A phenylalanine, set on a helix beside the leucines and isoleucine of a small sheet, marked the site on the target, an adenylate kinase from an unclassified Aureimonas. The binder was a 70-residue helical minibinder. Structures and outcomes here were all computed, and no affinity was measured.

Target sequence: MLLVTGTSGVGKTFTIEAAIRFNISLLRLSGSGILRSLDRPVAGLSDVEADENQTAILEFLGRIPDAEAPNILFDGHAVLETENGLWPIPLSIVDQMRIDGVALVADSVSAVALRRKAKGRSSTFADVTGLQKMEELRSRRIAQHLSVPYACVQSGDAPAMVRFLEAVRRPRGEDSR

Starting binder: MPNLDPAQLFIIQLILVRAVAEEGRARGMSQDDLYEVITEIKEAFANEDLSQEQLAERLKEIIERFLAFQ

The predicted pose of the binder on its target:
């Protein structure tokens, strides 16, 4: 599946939905969407509940057939914004997700700040610059760690997202042995 | 009809969406018309108020209309 990353307010969901309109076989999936389907809590979690939720997400992802995984855009983050600060997603979790490519969604600092304000988040241009840089660096680190393709996609650029997904899915045409 | 767990429902959605997209393109449906059919399918799976039996009936209605498309 394709891991789609981006700072909150970048237009990641909008970009994914626009890509789906370009290729209607694609489906969006997220960790919160999986948890809701399993009737699991997403807020106010104990450490045990958070660990159980992580295990449940990974078990869900592990059941998806290899033939169907190429049509999944996983709406995620490389760095989570938590009450206790920024939390980079552990590479050990990433190893279990069967990610075939990483796409970072980016936009201007002003556009991101405006959308964050509309969601009730006060963020300076310096804050947004820092958040986007951390998201980019972690997204590249994930792709390098997994040895998978990486792209940066402008927010709303559905053709670029679809082209990247197709390039990731394309057989390399030879046995790598 | 067996009760499917959430992962099985998602997998069936993936398979169904792919199959409908392939058939719609083969029939020469416009991208907008095909998007509408696929969106109805996705919305049916997302509807928490439907039992699995009601979901099956809703999907049947959508597929029958799709197959009747000219």

Initially, binder helix 1 lay across target L27, F60 and I64, while helix 2 covered target I24. Each design altered the parent sequence, the best one so far, and was compared with it.

The first design, I11T/A21M, was predicted to improve binding. On helix 1, the smaller threonine kept target P65 but released I64, while methionine settled against target S25, which alanine had only grazed. Binder Y35 gained a hydrogen bond to the backbone of target F22. Neither substitution could be credited alone, and both entered the parent sequence.

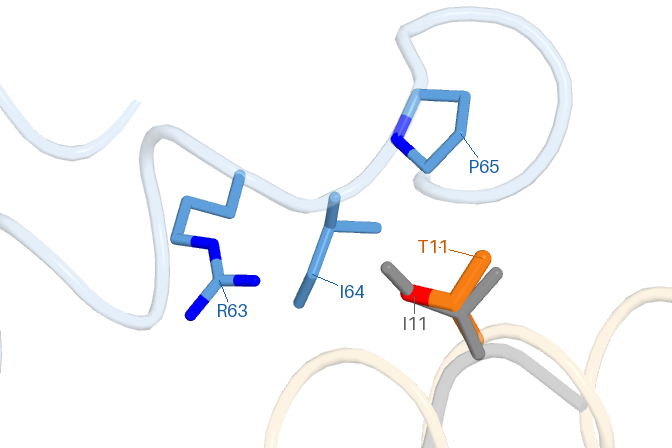
I11T beside target R63, I64 and P65, with the old side chain gray, the new one orange and target residues blue. Throughout, dashed lines are the polar contacts of just the one model drawn; the text follows the consensus of the predictions, so the two can differ.

F10A/L34R probably left the binder holding the target far less tightly. Binder F10 had nestled among target L27, L29, F60, I64 and I72, whereas alanine reached only F60, and other helix 1 contacts fell away. Position 34 made no lasting contact either way, so an emptied hydrophobic pocket seemed the likelier cause.

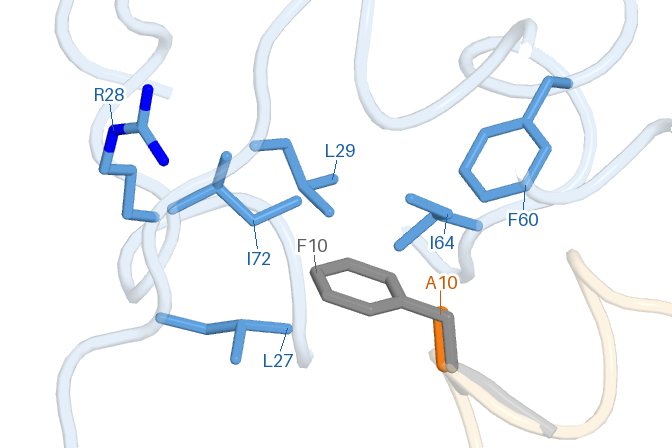
F10A among target L27, L29, F60, I64 and I72.

With M21I/S30P/Q31L/R65E, predicted binding moved downward. Isoleucine touched target I24 as well as S25, and the other substituted positions stayed clear of the target. However, binder Y35 lost its bond to target F22, and binder K42 lost contact with target I24 and L27, suggesting that helix 2 had shifted.

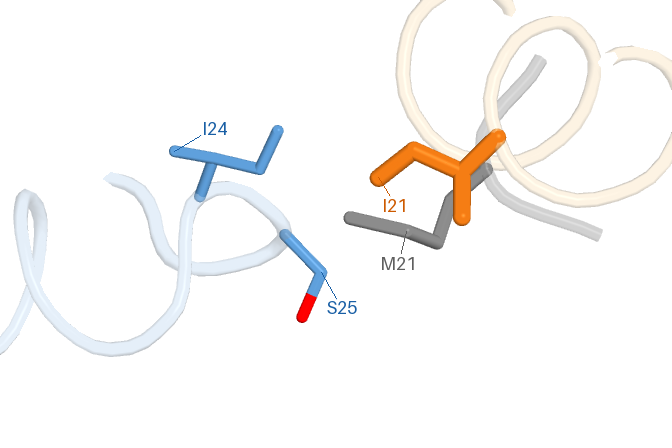
M21I next to target I24 and S25.

The A7E/K42Y design was expected to bind much less tightly than the parent sequence, and yielded no reliable complex. Binder A7 had rested against target F60 and R63, and binder K42 had hydrogen-bonded to the backbone of target I24 and L26. Charge beside the phenylalanine or loss of the lysine's amine could have been responsible.

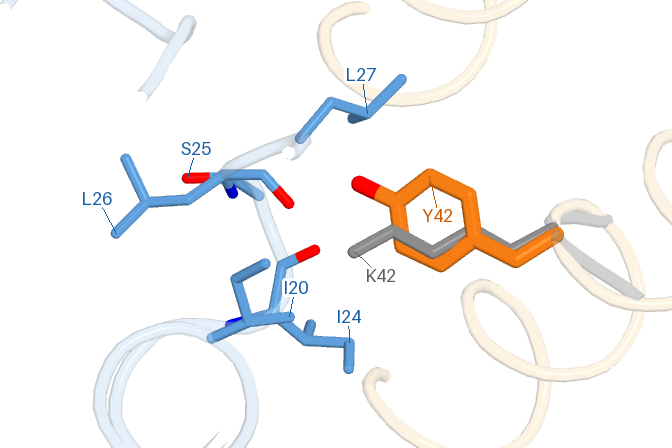
K42Y, laid onto the earlier design's pose, near target I24, L26 and L27.

Taken together, D5Y/F10I/L14W/Y35D appeared to disfavor binding strongly, and the model could not place the binder with certainty. The substitutions removed the charge that paired with target R63, the pocket-filling ring, the leucine against target L27 and I72, and the tyrosine over target I24. The damage could not be apportioned.

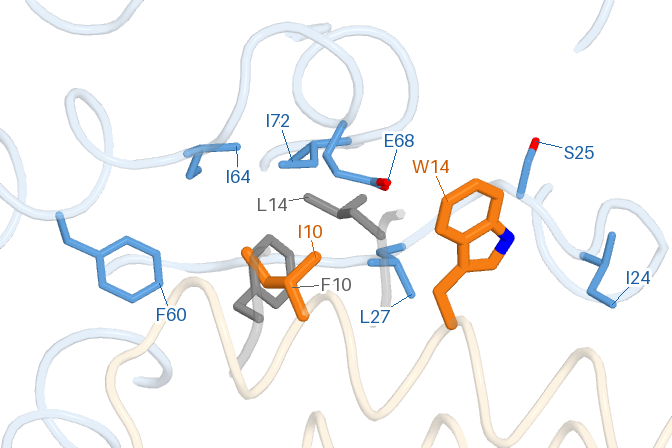
F10I and L14W near target L27, F60, I64 and I72.

The computed verdict on I15R/M21A/Q31H/L34R was improved binding. Isoleucine at 15 had merely leaned on target E68, but arginine added a salt bridge to it. On helix 2, H31 hydrogen-bonded to the backbone of target R21, and H31 and R34 both met target I24, where their predecessors had made no lasting contact. The restored alanine touched target I24 and S25. These gains plausibly acted together, and the design became the parent sequence.

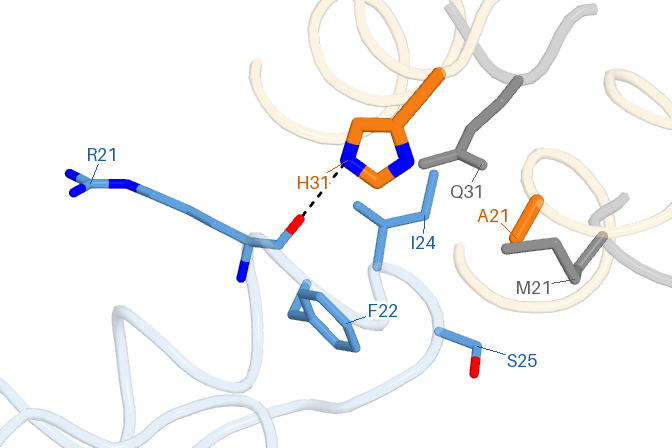
M21A and Q31H beside target R21, F22, I24 and S25.

F10Y/L14W/V17M/H31W probably weakened binding greatly, leaving no trustworthy docked structure. Every substitution enlarged an interface residue. Tyrosine brought a hydroxyl to the hydrophobic pocket, tryptophan and methionine may have crowded target L27, and the histidine bonding to target R21 was gone.

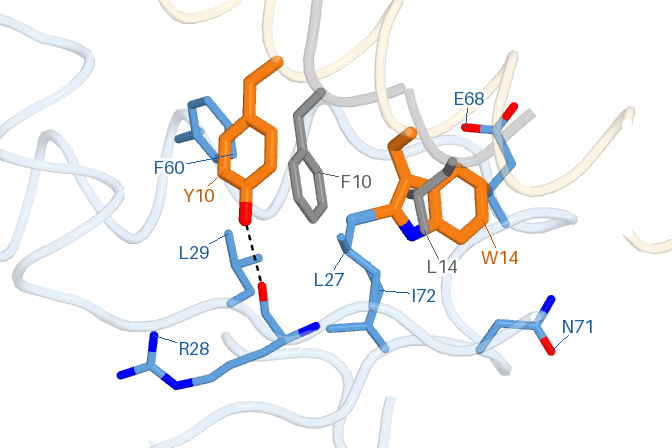
F10Y and L14W near target L27, L29, F60 and I72.

For D5T/E61G, predicted binding moved neither up nor down appreciably. Threonine gave up the salt bridge from the binder's N-terminal loop to target R63, while position 61, on helix 3, stayed off the interface. That peripheral charge pair seemed to contribute little, and the parent sequence was kept.

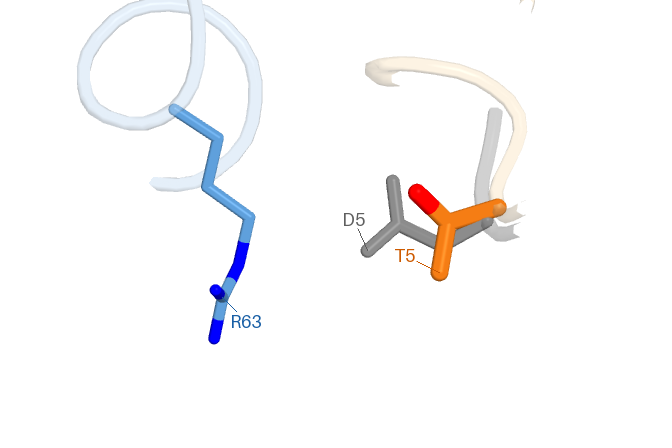
D5T near target R63.

The F10L/R18A/A21K/K42R design was expected to bind far less tightly, and no dependable binding mode emerged. Leucine may have underfilled the pocket, and lysine may have been too long for the space alanine occupied against target I24 and S25. Binder R18 had only brushed the target and K42 had lain on target L27, but no effect was isolated.

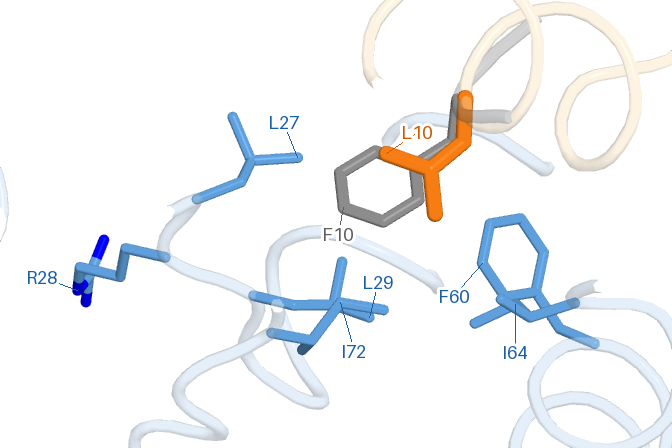
F10L among target L27, L29, F60, I64 and I72.

D5T/A19I appeared roughly binding-neutral in the model and was not carried forward. Position 19 on helix 1 did not engage the target with either side chain. The bridge to target R63 vanished again, supporting the inference that it was dispensable.

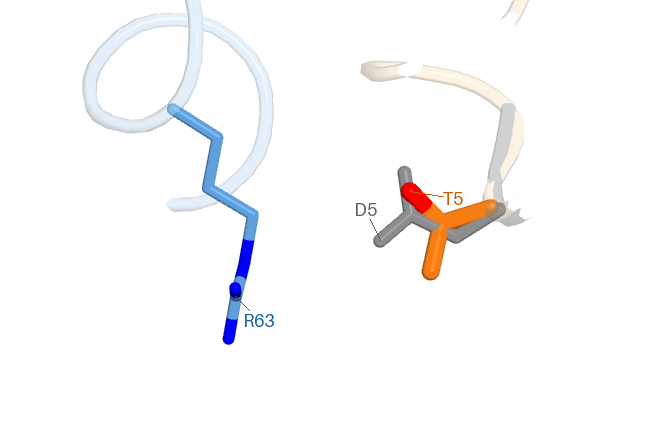
D5T beside target R63.

The predicted verdict on D5M/L14Y/R34H/Y35R was sharply worsened binding, with no credible complex. Binder L14 had fitted among target L27, N71 and I72, where tyrosine may have been too bulky. Binder R34 and Y35 had covered target I24, and arginine at 35 also risked repulsion from target R21.

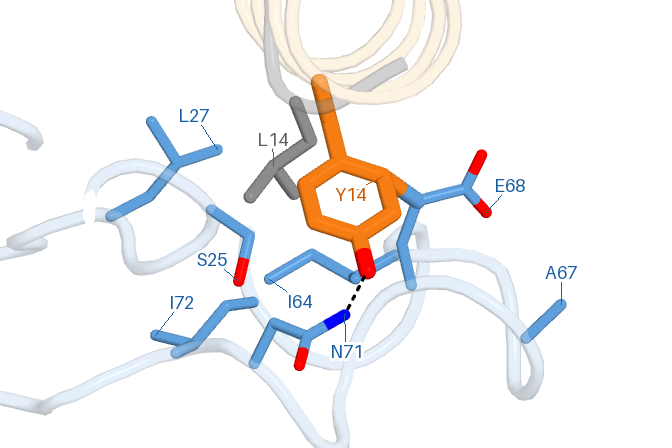
L14Y near target L27, E68, N71 and I72.

R15P/A19R/D33E/R34L probably left the binder attached far less tightly. Proline still touched target E68 but could not form the salt bridge, and, lacking an amide hydrogen, may have distorted helix 1. Leucine at 34 kept target I24, while positions 19 and 33 remained off the interface.

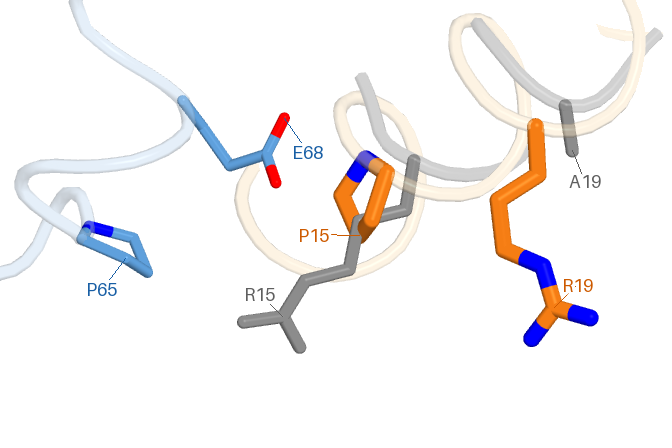
R15P and A19R with target P65 and E68.

With D5E/A7I, the predicted direction was downward. Glutamate preserved the bridge to target R63, and isoleucine extended alanine's contact with target F60 to R63 and I64. Yet binder P6 lost target F60 and binder L14 lost target N71. The larger side chain may have nudged helix 1, although the contacts did not clearly explain the decline.

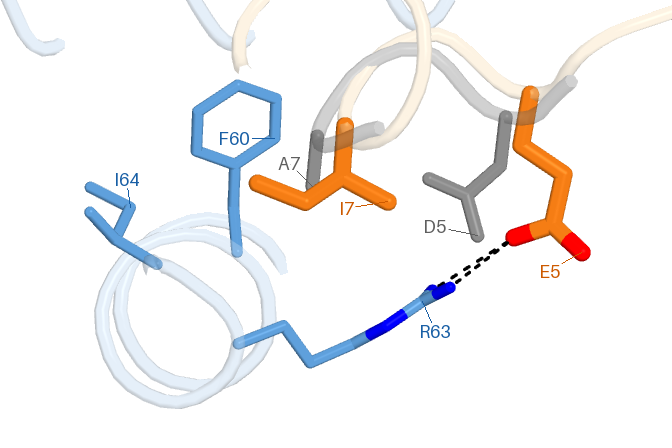
A7I and D5E beside target F60, R63 and I64.

The Q13H/K42P design was expected to bind much more weakly than the parent sequence. Histidine kept glutamine's contact with target L27, but proline lost lysine's, and binder P6, A21 and R34 also shed contacts. Proline may have disrupted helix 2 and loosened the wider fit.

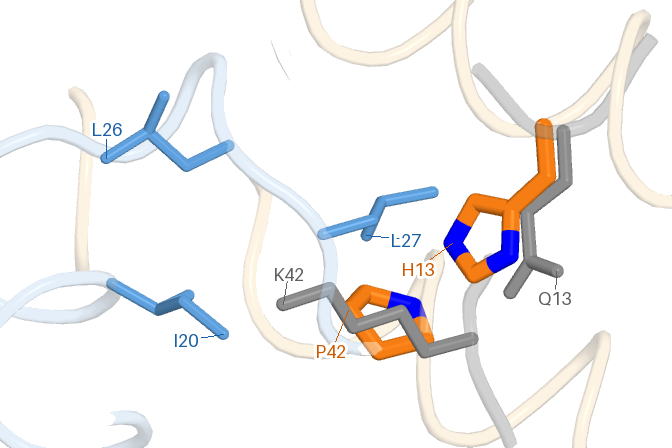
Q13H and K42P near target I20, L26 and L27.

As a group, D5E/P6I/A7L/A21K appeared to disfavor binding heavily, and the modelled placement was unreliable. Binder P6 had fitted against target S37, L38 and F60, with A7 also on F60. Larger residues there, or lysine against target I24 and S25, may have obstructed close approach.

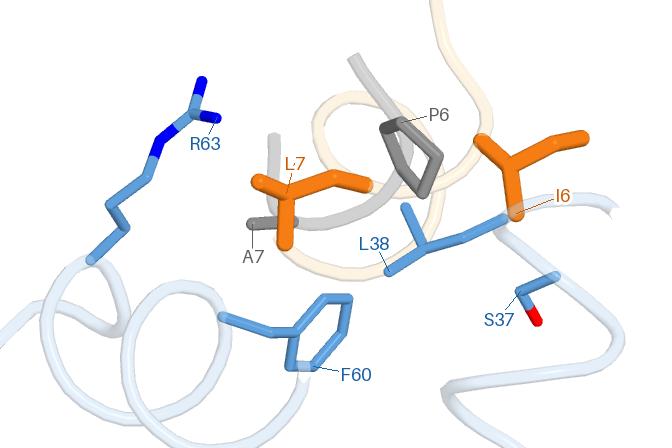
P6I and A7L near target S37, L38, F60 and R63.

The best design overall was the sixth, which differed from the start by I11T/I15R/Q31H/L34R and had a confidently predicted interface.

Final binder: MPNLDPAQLFTIQLRLVRAVAEEGRARGMSHDDRYEVITEIKEAFANEDLSQEQLAERLKEIIERFLAFQ

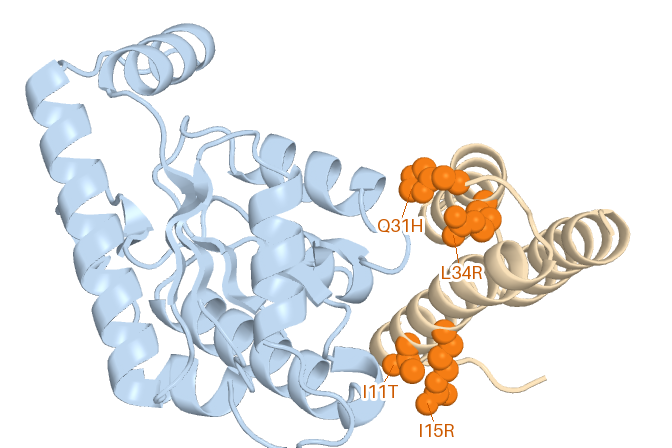
The final complex, with the target pale blue, the binder pale orange and side chains that differ from the start as orange spheres.

The predictions favored a hydrophobic center: phenylalanine at binder position 10 among target L27, L29, F60, I64 and I72, supported by leucine at 14 and valine at 17, with compact P6 and A7 against target F60. Around it, the favored combination had threonine at 11 on target P65, arginine at 15 pairing with target E68, and histidine at 31 bonding to the backbone of target R21. Binder A21, R34, Y35 and I38 covered target I24, and K42 lay on target L27. The salt bridge from binder D5 seemed optional.

The predictions argued against replacing F10 or K42, putting aromatics at 14, enlarging A7, placing lysine at 21, or introducing proline at 15 or 42. Each of these was tried only alongside other substitutions, so their individual costs remained inferences.